# Antibody replacements against an ArnR1-like winged helix-turn-helix protein

The target was an ArnR1-like winged helix-turn-helix domain-containing protein: MSERWSPEDNETLWPWLLRGIYEMKGGVVGRTVLMTNVVEYIKAKNYWGNELELEKYLRINAGDSYRRNLYKITRWMIDRGFLRNHADFHEVSITRQGINMLGKHFPEFQ

The starting antibody Fv, with each chain numbered sequentially, was: VH: EVQLVQSGAEVKKPGESLKISCKGSGYTFTDYEYGWVRQMPGKGLEWMGMIFPARSKTYYSEKFKVQVTISADKSISTAYLQWSSLKASDTAMYYCARDLSRKSLFYGYWGQGTLVTVSS VL: DIVMTQTPLSLSVTPGQPASISCRSSQSLLTPLGRTLLHWYLQKPGQSPQLLIYEASNRASGVPDRFSGSGSGTDFTLKISRVEAEDVGVYYCMQTRSPTYTFGQGTKVEIK

In silico complex, binder last:
């Protein structure tokens, strides 16, 4: 298993981060969310069963790894139109395209 | 270059305390999780618990959670397994293990084992 | 805790013949991130355990092509296409789907 962030990590994580943003109302009436708070929200929901899985994907190296990897996936999601960037690829809201993609990935959001 | 070196074999009596160690080298200690695995003579592997030293978070098997304490000292890159009062049934080989990579949730590196013998 | 059940518990194989070991979990090992957190270890006589297969089907570095893992959900299989003398030992499946990990009982593989 690679210790570096890879394109596969984006494909693995984007639906869950997007779901967290949506459930936190990021994009409702001008509301924005911080991606670090989204990570904590997803961990608290315990969708994953092993809470360390998300942390391990976002923590490749000590120190700056968490921030760097969270920036990479957030930028990737913004580039695809799922999110709107409000500050520093960290403060975001979900777009209409993001809501549509969430519904396609998770049937319960139809 | 990744190495996990465990403390030496122990011969103890019931009721005595014990703390065995697992020192990691060749990498940044706090980037990884460390598990402890018991193997009783002639028996299979039993997961006891693990620690993620960066956050001092521990997880225990239900079987072992009141019997042992798992800890770490980040300053010397060392994980520990500790008993306050040994029993003869604690006679076993004890392995420490580290996850394969920062993203993995499984062990890729193992210590050499520490044989603990508890007898009167 | 997730219960892991291996079959058979013992296997005696003629050199060069295939071997197959089954592992069943009490609940699905698939995560929301699409990973299947089932792993296989070999403990050779007198040695520490070593990783063979991770996440159901991925061979660890240095593991020969004759080892393969398959399965999903709750049913998993380790196959050795042609057993060699160096493959003797005890094989364990292990789940890491929950933060409280568990091993199967082990399957002892011997050469006839």
């Amino acid at each position: 298993m690679s210790e570096r962030w890879s394109p596969e990590d984006n494909e693995t994580l984007w639906p869950w981060l997007l779901r967290g943003i949506y459930e936190m109302k990021g994009g409702v009436v001008g509301r924005t969310v911080l991606m670090t708070n989204v990570v904590e929200y997803i961990k608290a929901k315990n969708y994953w069963g092993n809470e360390l899985e998300l942390e391990k994907y976002l923590r490749i190296n000590a120190g700056d790894s968490y921030r760097r990897n969270l920036y990479k996936i957030t930028r990737w999601m913004i580039d695809r139109g799922f999110l709107r960037n409000h500050a520093d690829f960290h403060e975001v809201s979900i777009t209409r395209q993001g809501i549509n993609m969430l519904g396609k990935h998770f049937p319960e959001f139809q | 270059e990744v190495q996990l070196v465990q403390s030496g074999a122990e011969v103890k009596k019931p009721g005595e305390s014990l703390k065995i160690s697992c020192k990691g080298s060749g990498y940044t200690f706090t980037d990884y999780e460390y598990g402890w695995v018991r193997q009783m003579p002639g028996k299979g592997l039993e997961w006891m618990g693990m620690i993620f030293p960066a956050r001092s978070k521990t997880y225990y098997s239900e079987k072992f959670k009141v019997q042992v304490t798992i800890s770490a000292d980040k300053s010397i890159s060392t994980a520990y397994l500790q008993w306050s009062s040994l029993k003869a049934s604690d006679t076993a080989m004890y392995y420490c293990a580290r996850d394969l990579s920062r993203k993995s949730l499984f062990y890729g590196y193992w210590g050499q084992g520490t044989l603990v013998t508890v007898s009167s | 805790d997730i219960v892991m059940t291996q079959t058979p518990l013992s296997l005696s194989v003629t050199p060069g013949q295939p071997a197959s070991i089954s592992c069943r979990s009490s609940q699905s090992l698939l995560t929301p991130l699409g990973r299947t957190l089932l792993h296989w270890y070999l403990q050779k006589p007198g040695q520490s355990p070593q990783l063979l297969i991770y996440e159901a089907s991925n061979r660890a570095s240095g593991v020969p092509d004759r080892f393969s893992g398959s399965g999903s959900g709750t049913d998993f299989t380790l196959k050795i296409s042609r057993v060699e003398a160096e493959d003797v030992g005890v094989y364990y499946c292990m789940q890491t789907r929950s933060p409280t990990y568990t091993f199967g009982q082990g399957t002892k593989v011997e050469i006839k």

Every structure and every effect on binding described here came from computational prediction, not from laboratory measurement.

## The heavy-chain loops around target L52 and K56

The first candidate carried heavy L105A in CDR-H3, where the leucine had rested against target N50, E53 and K56. With this replacement, the binder formed a weaker predicted interaction than the starting design did, and the leucine stayed. The complex could not be modelled with confidence. Alanine's lone methyl group was probably too small to fill the space among those target residues.

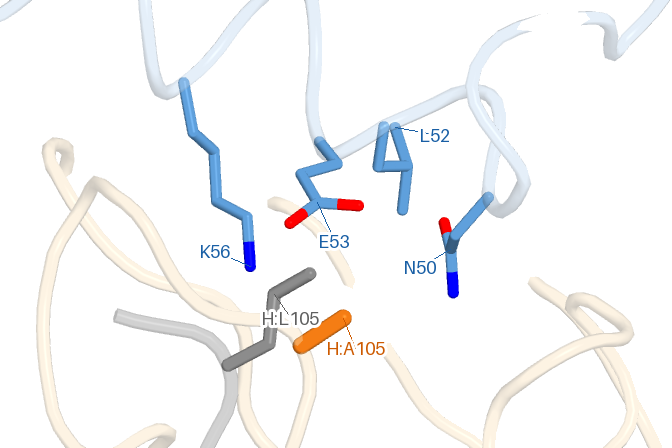
Heavy L105A is shown with target N50, L52, E53 and K56, with the old side chain in gray, the new one in orange and target residues in blue. Only one of the repeated predictions is pictured each time, with dashes for its possible hydrogen bonds; the text counts only contacts that most of the models share.

Next came heavy K57Y in CDR-H2, replacing a lysine that only grazed target E51. Compared with the starting design, the predicted binding outcome was a loss. No reliable placement of the binder emerged, and so faint an original contact explained little. The lysine may have offered a longer-range attraction to the glutamate that a neutral tyrosine could not.

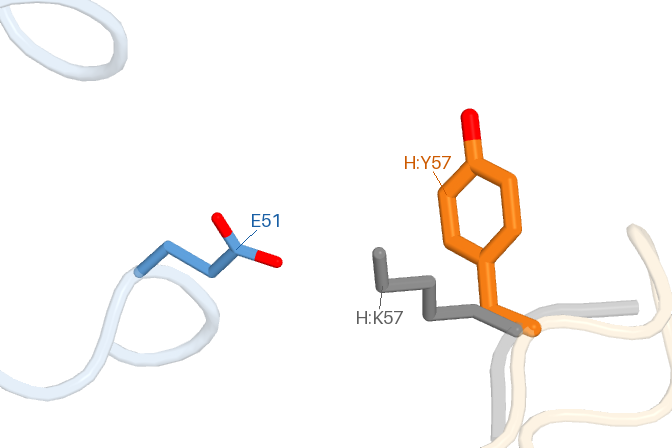
Heavy K57Y, laid onto the earlier design's pose, is shown beside target E51.

Heavy F52Y, also in CDR-H2, added a hydroxyl to a ring that lay against target L52 and R59. Predicted affinity improved, and this candidate became the best design so far. The tyrosine kept the contact with target L52 but not with R59. Elsewhere, heavy Y32 lost its hydrogen bond to target E3, and light R35 stopped packing against target E53 while keeping its salt bridge. These changes did not account for the gain.

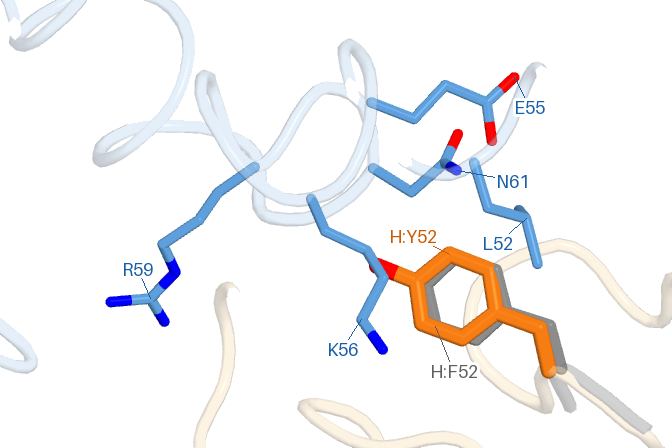
Heavy F52Y is shown among target L52, E55, K56, R59 and N61.

On that background, heavy D99N replaced a CDR-H3 aspartate that formed a salt bridge with target K56. The modelled interaction was weaker than that of the best design so far. The asparagine made only marginal contact with target K56, and the backbone hydrogen bond between light P32 and target W16 disappeared. Because asparagine is close to aspartate in shape but neutral, the comparison suggested that the negative charge was what mattered.

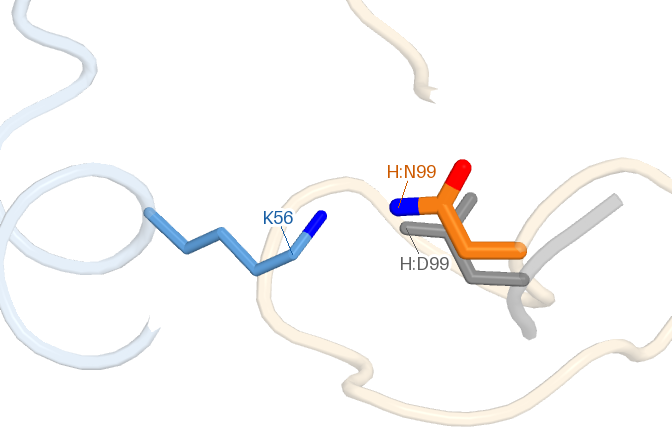
Heavy D99N is shown next to target K56.

## CDR-L1 and CDR-H2 at target E53 and L52

Light R35E reversed the charge of a CDR-L1 arginine that was paired with target E53. Against the best design so far, the computed result was a large loss in binding. There was no trustworthy structure to inspect, but the likely cause was that an attraction had given way to repulsion between two carboxylates.

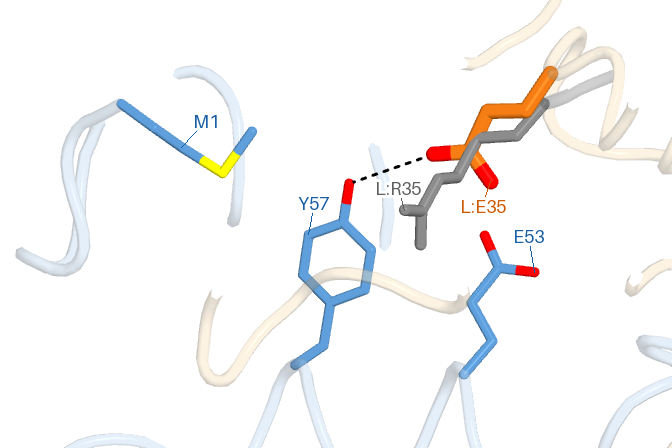
Light R35E is shown with target M1, E53 and Y57.

Heavy Y52I put a branched aliphatic side chain in place of the tyrosine resting on target L52. Predicted affinity was reduced, so the tyrosine was retained. The isoleucine lay against target N61 instead, while heavy L105 lost its packing with target N50, and light P32 its packing with target Y47. Hydrophobicity alone seemed insufficient here, perhaps because reaching target L52 took the length and flat face of the ring.

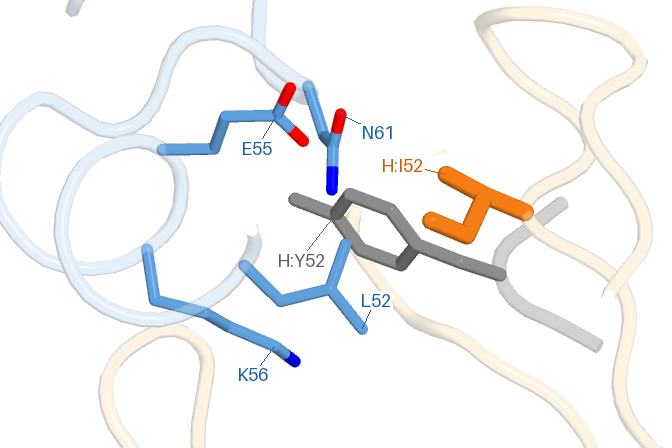
Heavy Y52I is shown among target L52, E55, K56 and N61.

Heavy Y52H exchanged the same tyrosine, with its contact to target L52, for histidine. This candidate's predicted interaction was far weaker than that of the best design so far. Its position on the target was too uncertain for contacts to be assigned. Although histidine is aromatic, its ring is smaller and more polar, which plausibly made it a poor partner for a leucine.

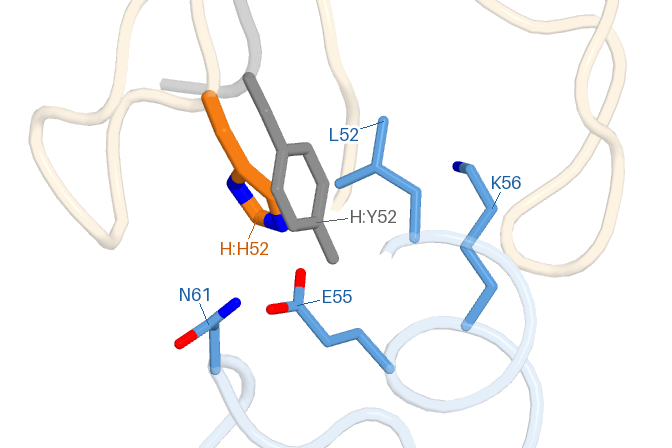
Heavy Y52H is shown with target L52, E55, K56 and N61.

Light R35D substituted aspartate for the arginine that bridged to target E53. Relative to the best design so far, the expected effect on binding was a large loss, and the modelling gave no dependable complex. Both the longer and the shorter acid had now fared badly, which pointed to charge as the main problem. The arginine stayed.

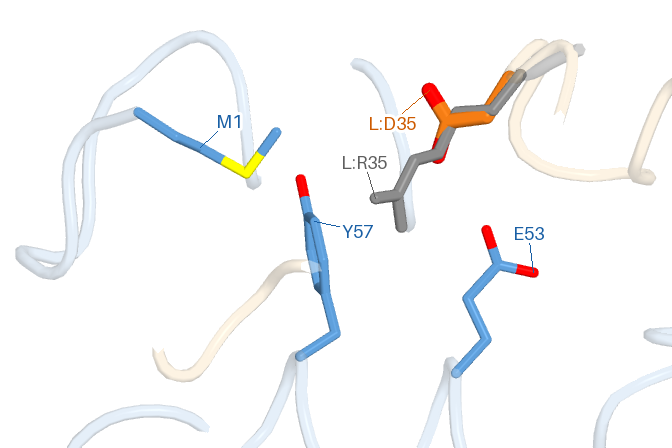
Light R35D is shown beside target M1, E53 and Y57.

## The CDR3 loops and the target's N terminus

Light P99S replaced a CDR-L3 proline that sat against target N50. Predicted affinity improved greatly, and the serine joined heavy Y52 in the best design so far. The serine itself only brushed target G49, N50 and E51, and the new contacts appeared elsewhere. Light R97 hydrogen-bonded to the backbone of target Y47, heavy Y52 packed against target E55, and heavy K103 against target E3. Proline restricts the backbone, so removing it may have let the loop relax and the whole Fv settle more closely.

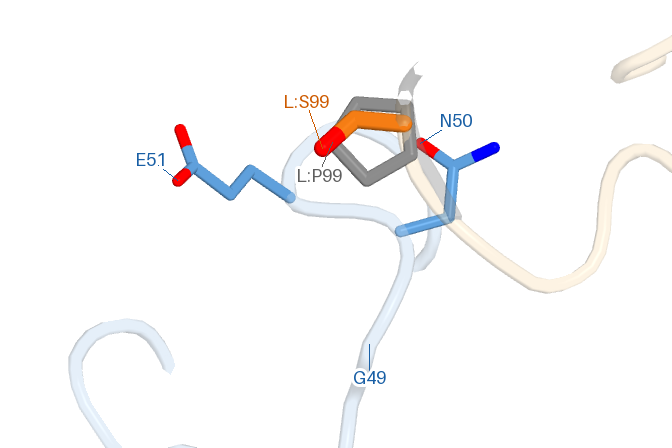
Light P99S is shown alongside target G49, N50 and E51.

Heavy R102P changed a CDR-H3 arginine that formed a salt bridge with target E3 and also lay against the like-charged target R59. The binder's modelled interaction was stronger than that of the best design so far, and this replacement was carried forward too. The proline kept the packing against target R59, and heavy T30 gained a backbone hydrogen bond to target N61. Relief of charge repulsion, possibly helped by a stiffer loop, appeared to outweigh the lost salt bridge.

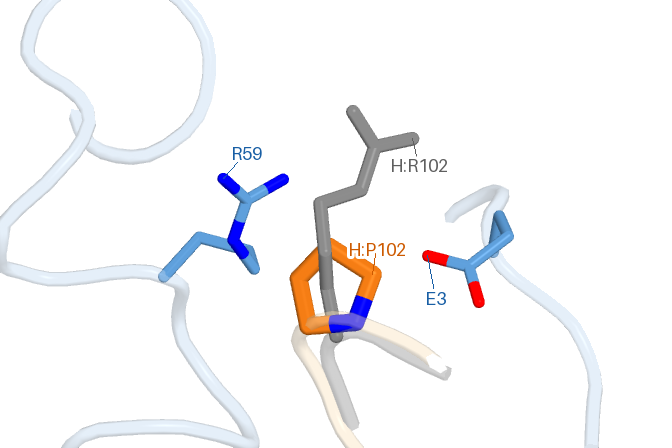
Heavy R102P is shown with target E3 and R59.

Heavy L105P placed a proline further along that loop, where the leucine now touched target N50, L52, E53 and K56. Set against the best design so far, the predicted outcome was a large loss, with no confidently placed complex. Proline lacks both leucine's reach and a backbone NH, so it may have emptied the site and distorted the loop at once.

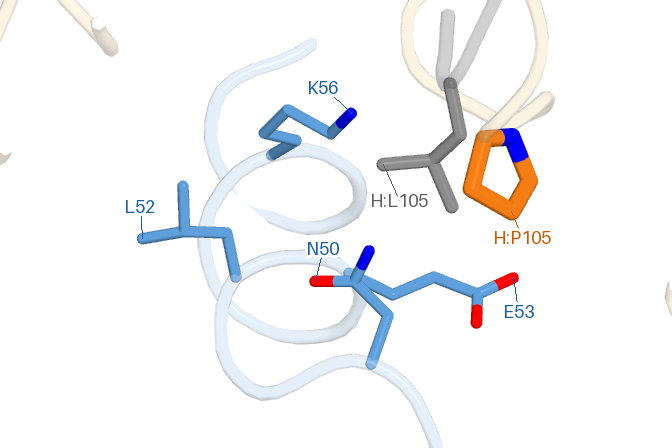
Heavy L105P is shown among target N50, L52, E53 and K56.

Light Y54F removed the hydroxyl from a framework tyrosine that just reached target M1. Computed affinity was essentially unchanged, and the tyrosine was kept. The phenylalanine made no consistent contact with the target, which fitted a peripheral position where the hydroxyl contributed little.

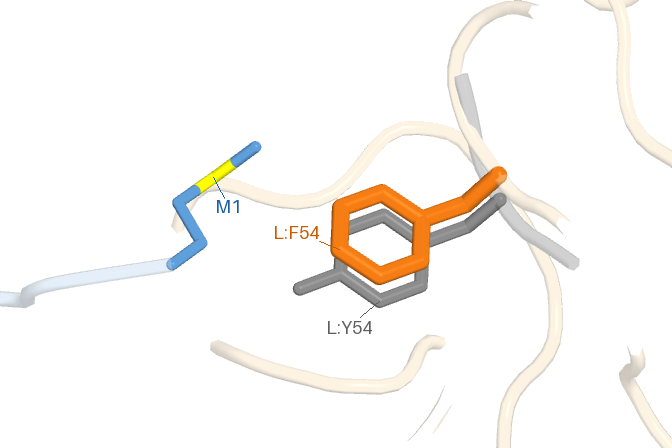
Light Y54F is shown near target M1.

## The heavy chain along target N50 to N61

Heavy E33P replaced a CDR-H1 glutamate that packed against target K56 and formed a salt bridge with it. The resulting interaction was predicted to be weaker than that of the best design so far. The proline only skimmed target L52 and K56. Heavy R55 gained contact with target N61, but heavy D31 lost a salt bridge to target R59, and heavy K103 and L105 lost their packing with target R59 and N50, respectively. Removing an acidic partner of target K56 was the simplest explanation, though a change in loop shape may have added to the cost.

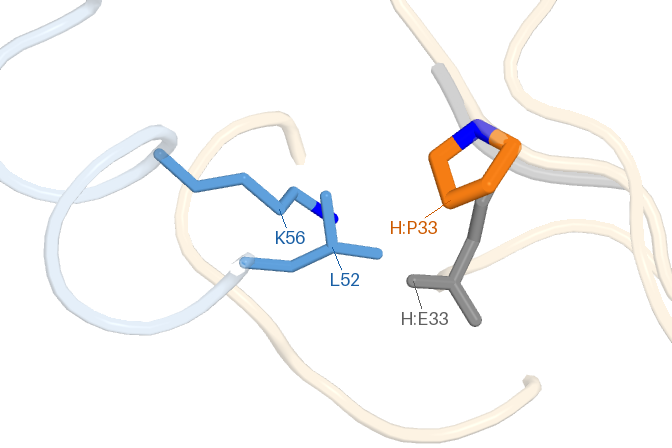
Heavy E33P is shown with target L52 and K56.

Heavy K103S shortened a CDR-H3 lysine that lay against target M1, E3 and R59. In comparison with the best design so far, the modelled outcome was a large loss in binding. The serine scarcely reached target M1 and K56. Heavy D31 picked up a contact with target A62, but target N61 lost its hydrogen bonds with heavy T30 and Y52 and its packing with heavy A54. The long lysine may have braced this part of the target in a position that the other heavy-chain loops could grip.

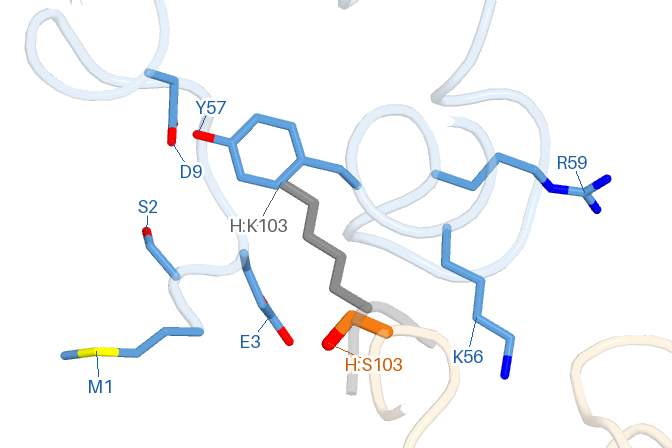
Heavy K103S is shown with nearby target residues, including M1, E3, K56 and R59.

Heavy Y52N replaced the tyrosine, which by this stage packed against target L52 and E55 and hydrogen-bonded to target N61. Predicted affinity was sharply reduced. The asparagine kept only a glancing contact with target N61. Heavy K103 gained a salt bridge to target D9 but left target R59, heavy R55 lost its packing with target E55, and light S99 lost a hydrogen bond it had acquired to the backbone of target E51. As with isoleucine and histidine, the missing feature was probably the broad six-membered ring.

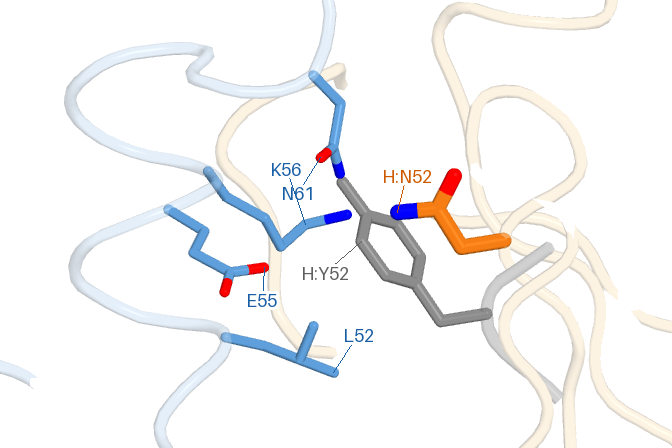
Heavy Y52N is shown among target L52, E55, K56 and N61.

Heavy L105E introduced glutamate where the leucine nestled among target N50, L52, E53 and K56. This binder's predicted interaction was far weaker than that of the best design so far, and no reliable bound arrangement was found. Any attraction to target K56 was probably outweighed by the cost of burying a charge beside target E53. Together with alanine and proline, glutamate suggested that this site needed a sizeable nonpolar side chain.

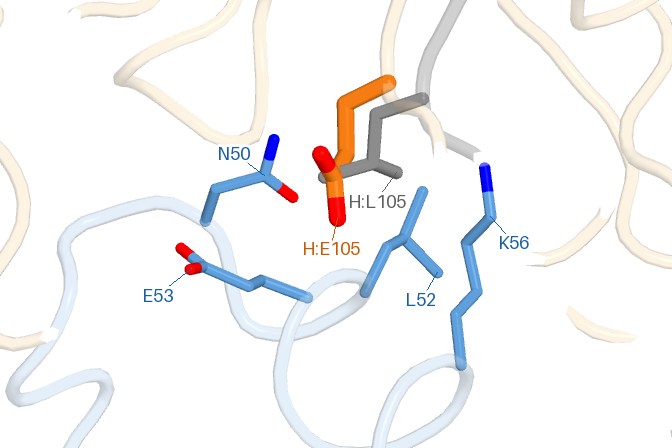
Heavy L105E is shown with target N50, L52, E53 and K56.

## The interface as a whole

The best design overall combined heavy F52Y, light P99S and heavy R102P. It was predicted to bind far better than the starting design, and its interface was modelled with confidence.

Its sequence was: VH: EVQLVQSGAEVKKPGESLKISCKGSGYTFTDYEYGWVRQMPGKGLEWMGMIYPARSKTYYSEKFKVQVTISADKSISTAYLQWSSLKASDTAMYYCARDLSPKSLFYGYWGQGTLVTVSS VL: DIVMTQTPLSLSVTPGQPASISCRSSQSLLTPLGRTLLHWYLQKPGQSPQLLIYEASNRASGVPDRFSGSGSGTDFTLKISRVEAEDVGVYYCMQTRSSTYTFGQGTKVEIK

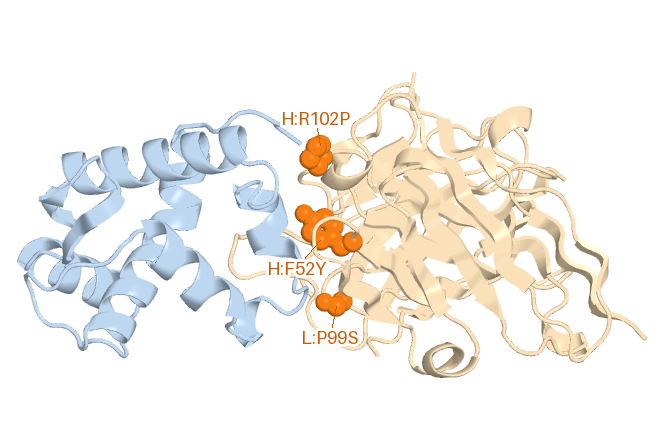
The whole final complex is shown with the target in pale blue, the binder in pale orange and the side chains that differ from the start as orange spheres.

The predictions favored a binder that matched both the charges and the nonpolar surface of the target from N50 to N61. That meant acids at heavy 33 and 99 for target K56, and arginine at light 35 for target E53. For packing, they preferred leucine at heavy 105, tyrosine at heavy 52 and the long lysine at heavy 103. Proline depended on its setting: it was preferred to arginine at heavy 102, beside target R59, but serine did much better than proline at light 99.

Light P32 and L33 also covered the target's aromatic patch of W16, Y47, W48 and Y57, while CDR-L3 hydrogen-bonded to target W48, N50 and E51. No candidate altered that CDR-L1 pair, so the case for nonpolar residues there rested on the modelled structure alone.

The predictions argued against an acid at light 35, loss of the acids facing target K56, and a small or acidic residue at heavy 105. They likewise disfavored proline at heavy 33 or 105, tyrosine at heavy 57, serine at heavy 103, and any of the smaller side chains tried in place of the tyrosine at heavy 52.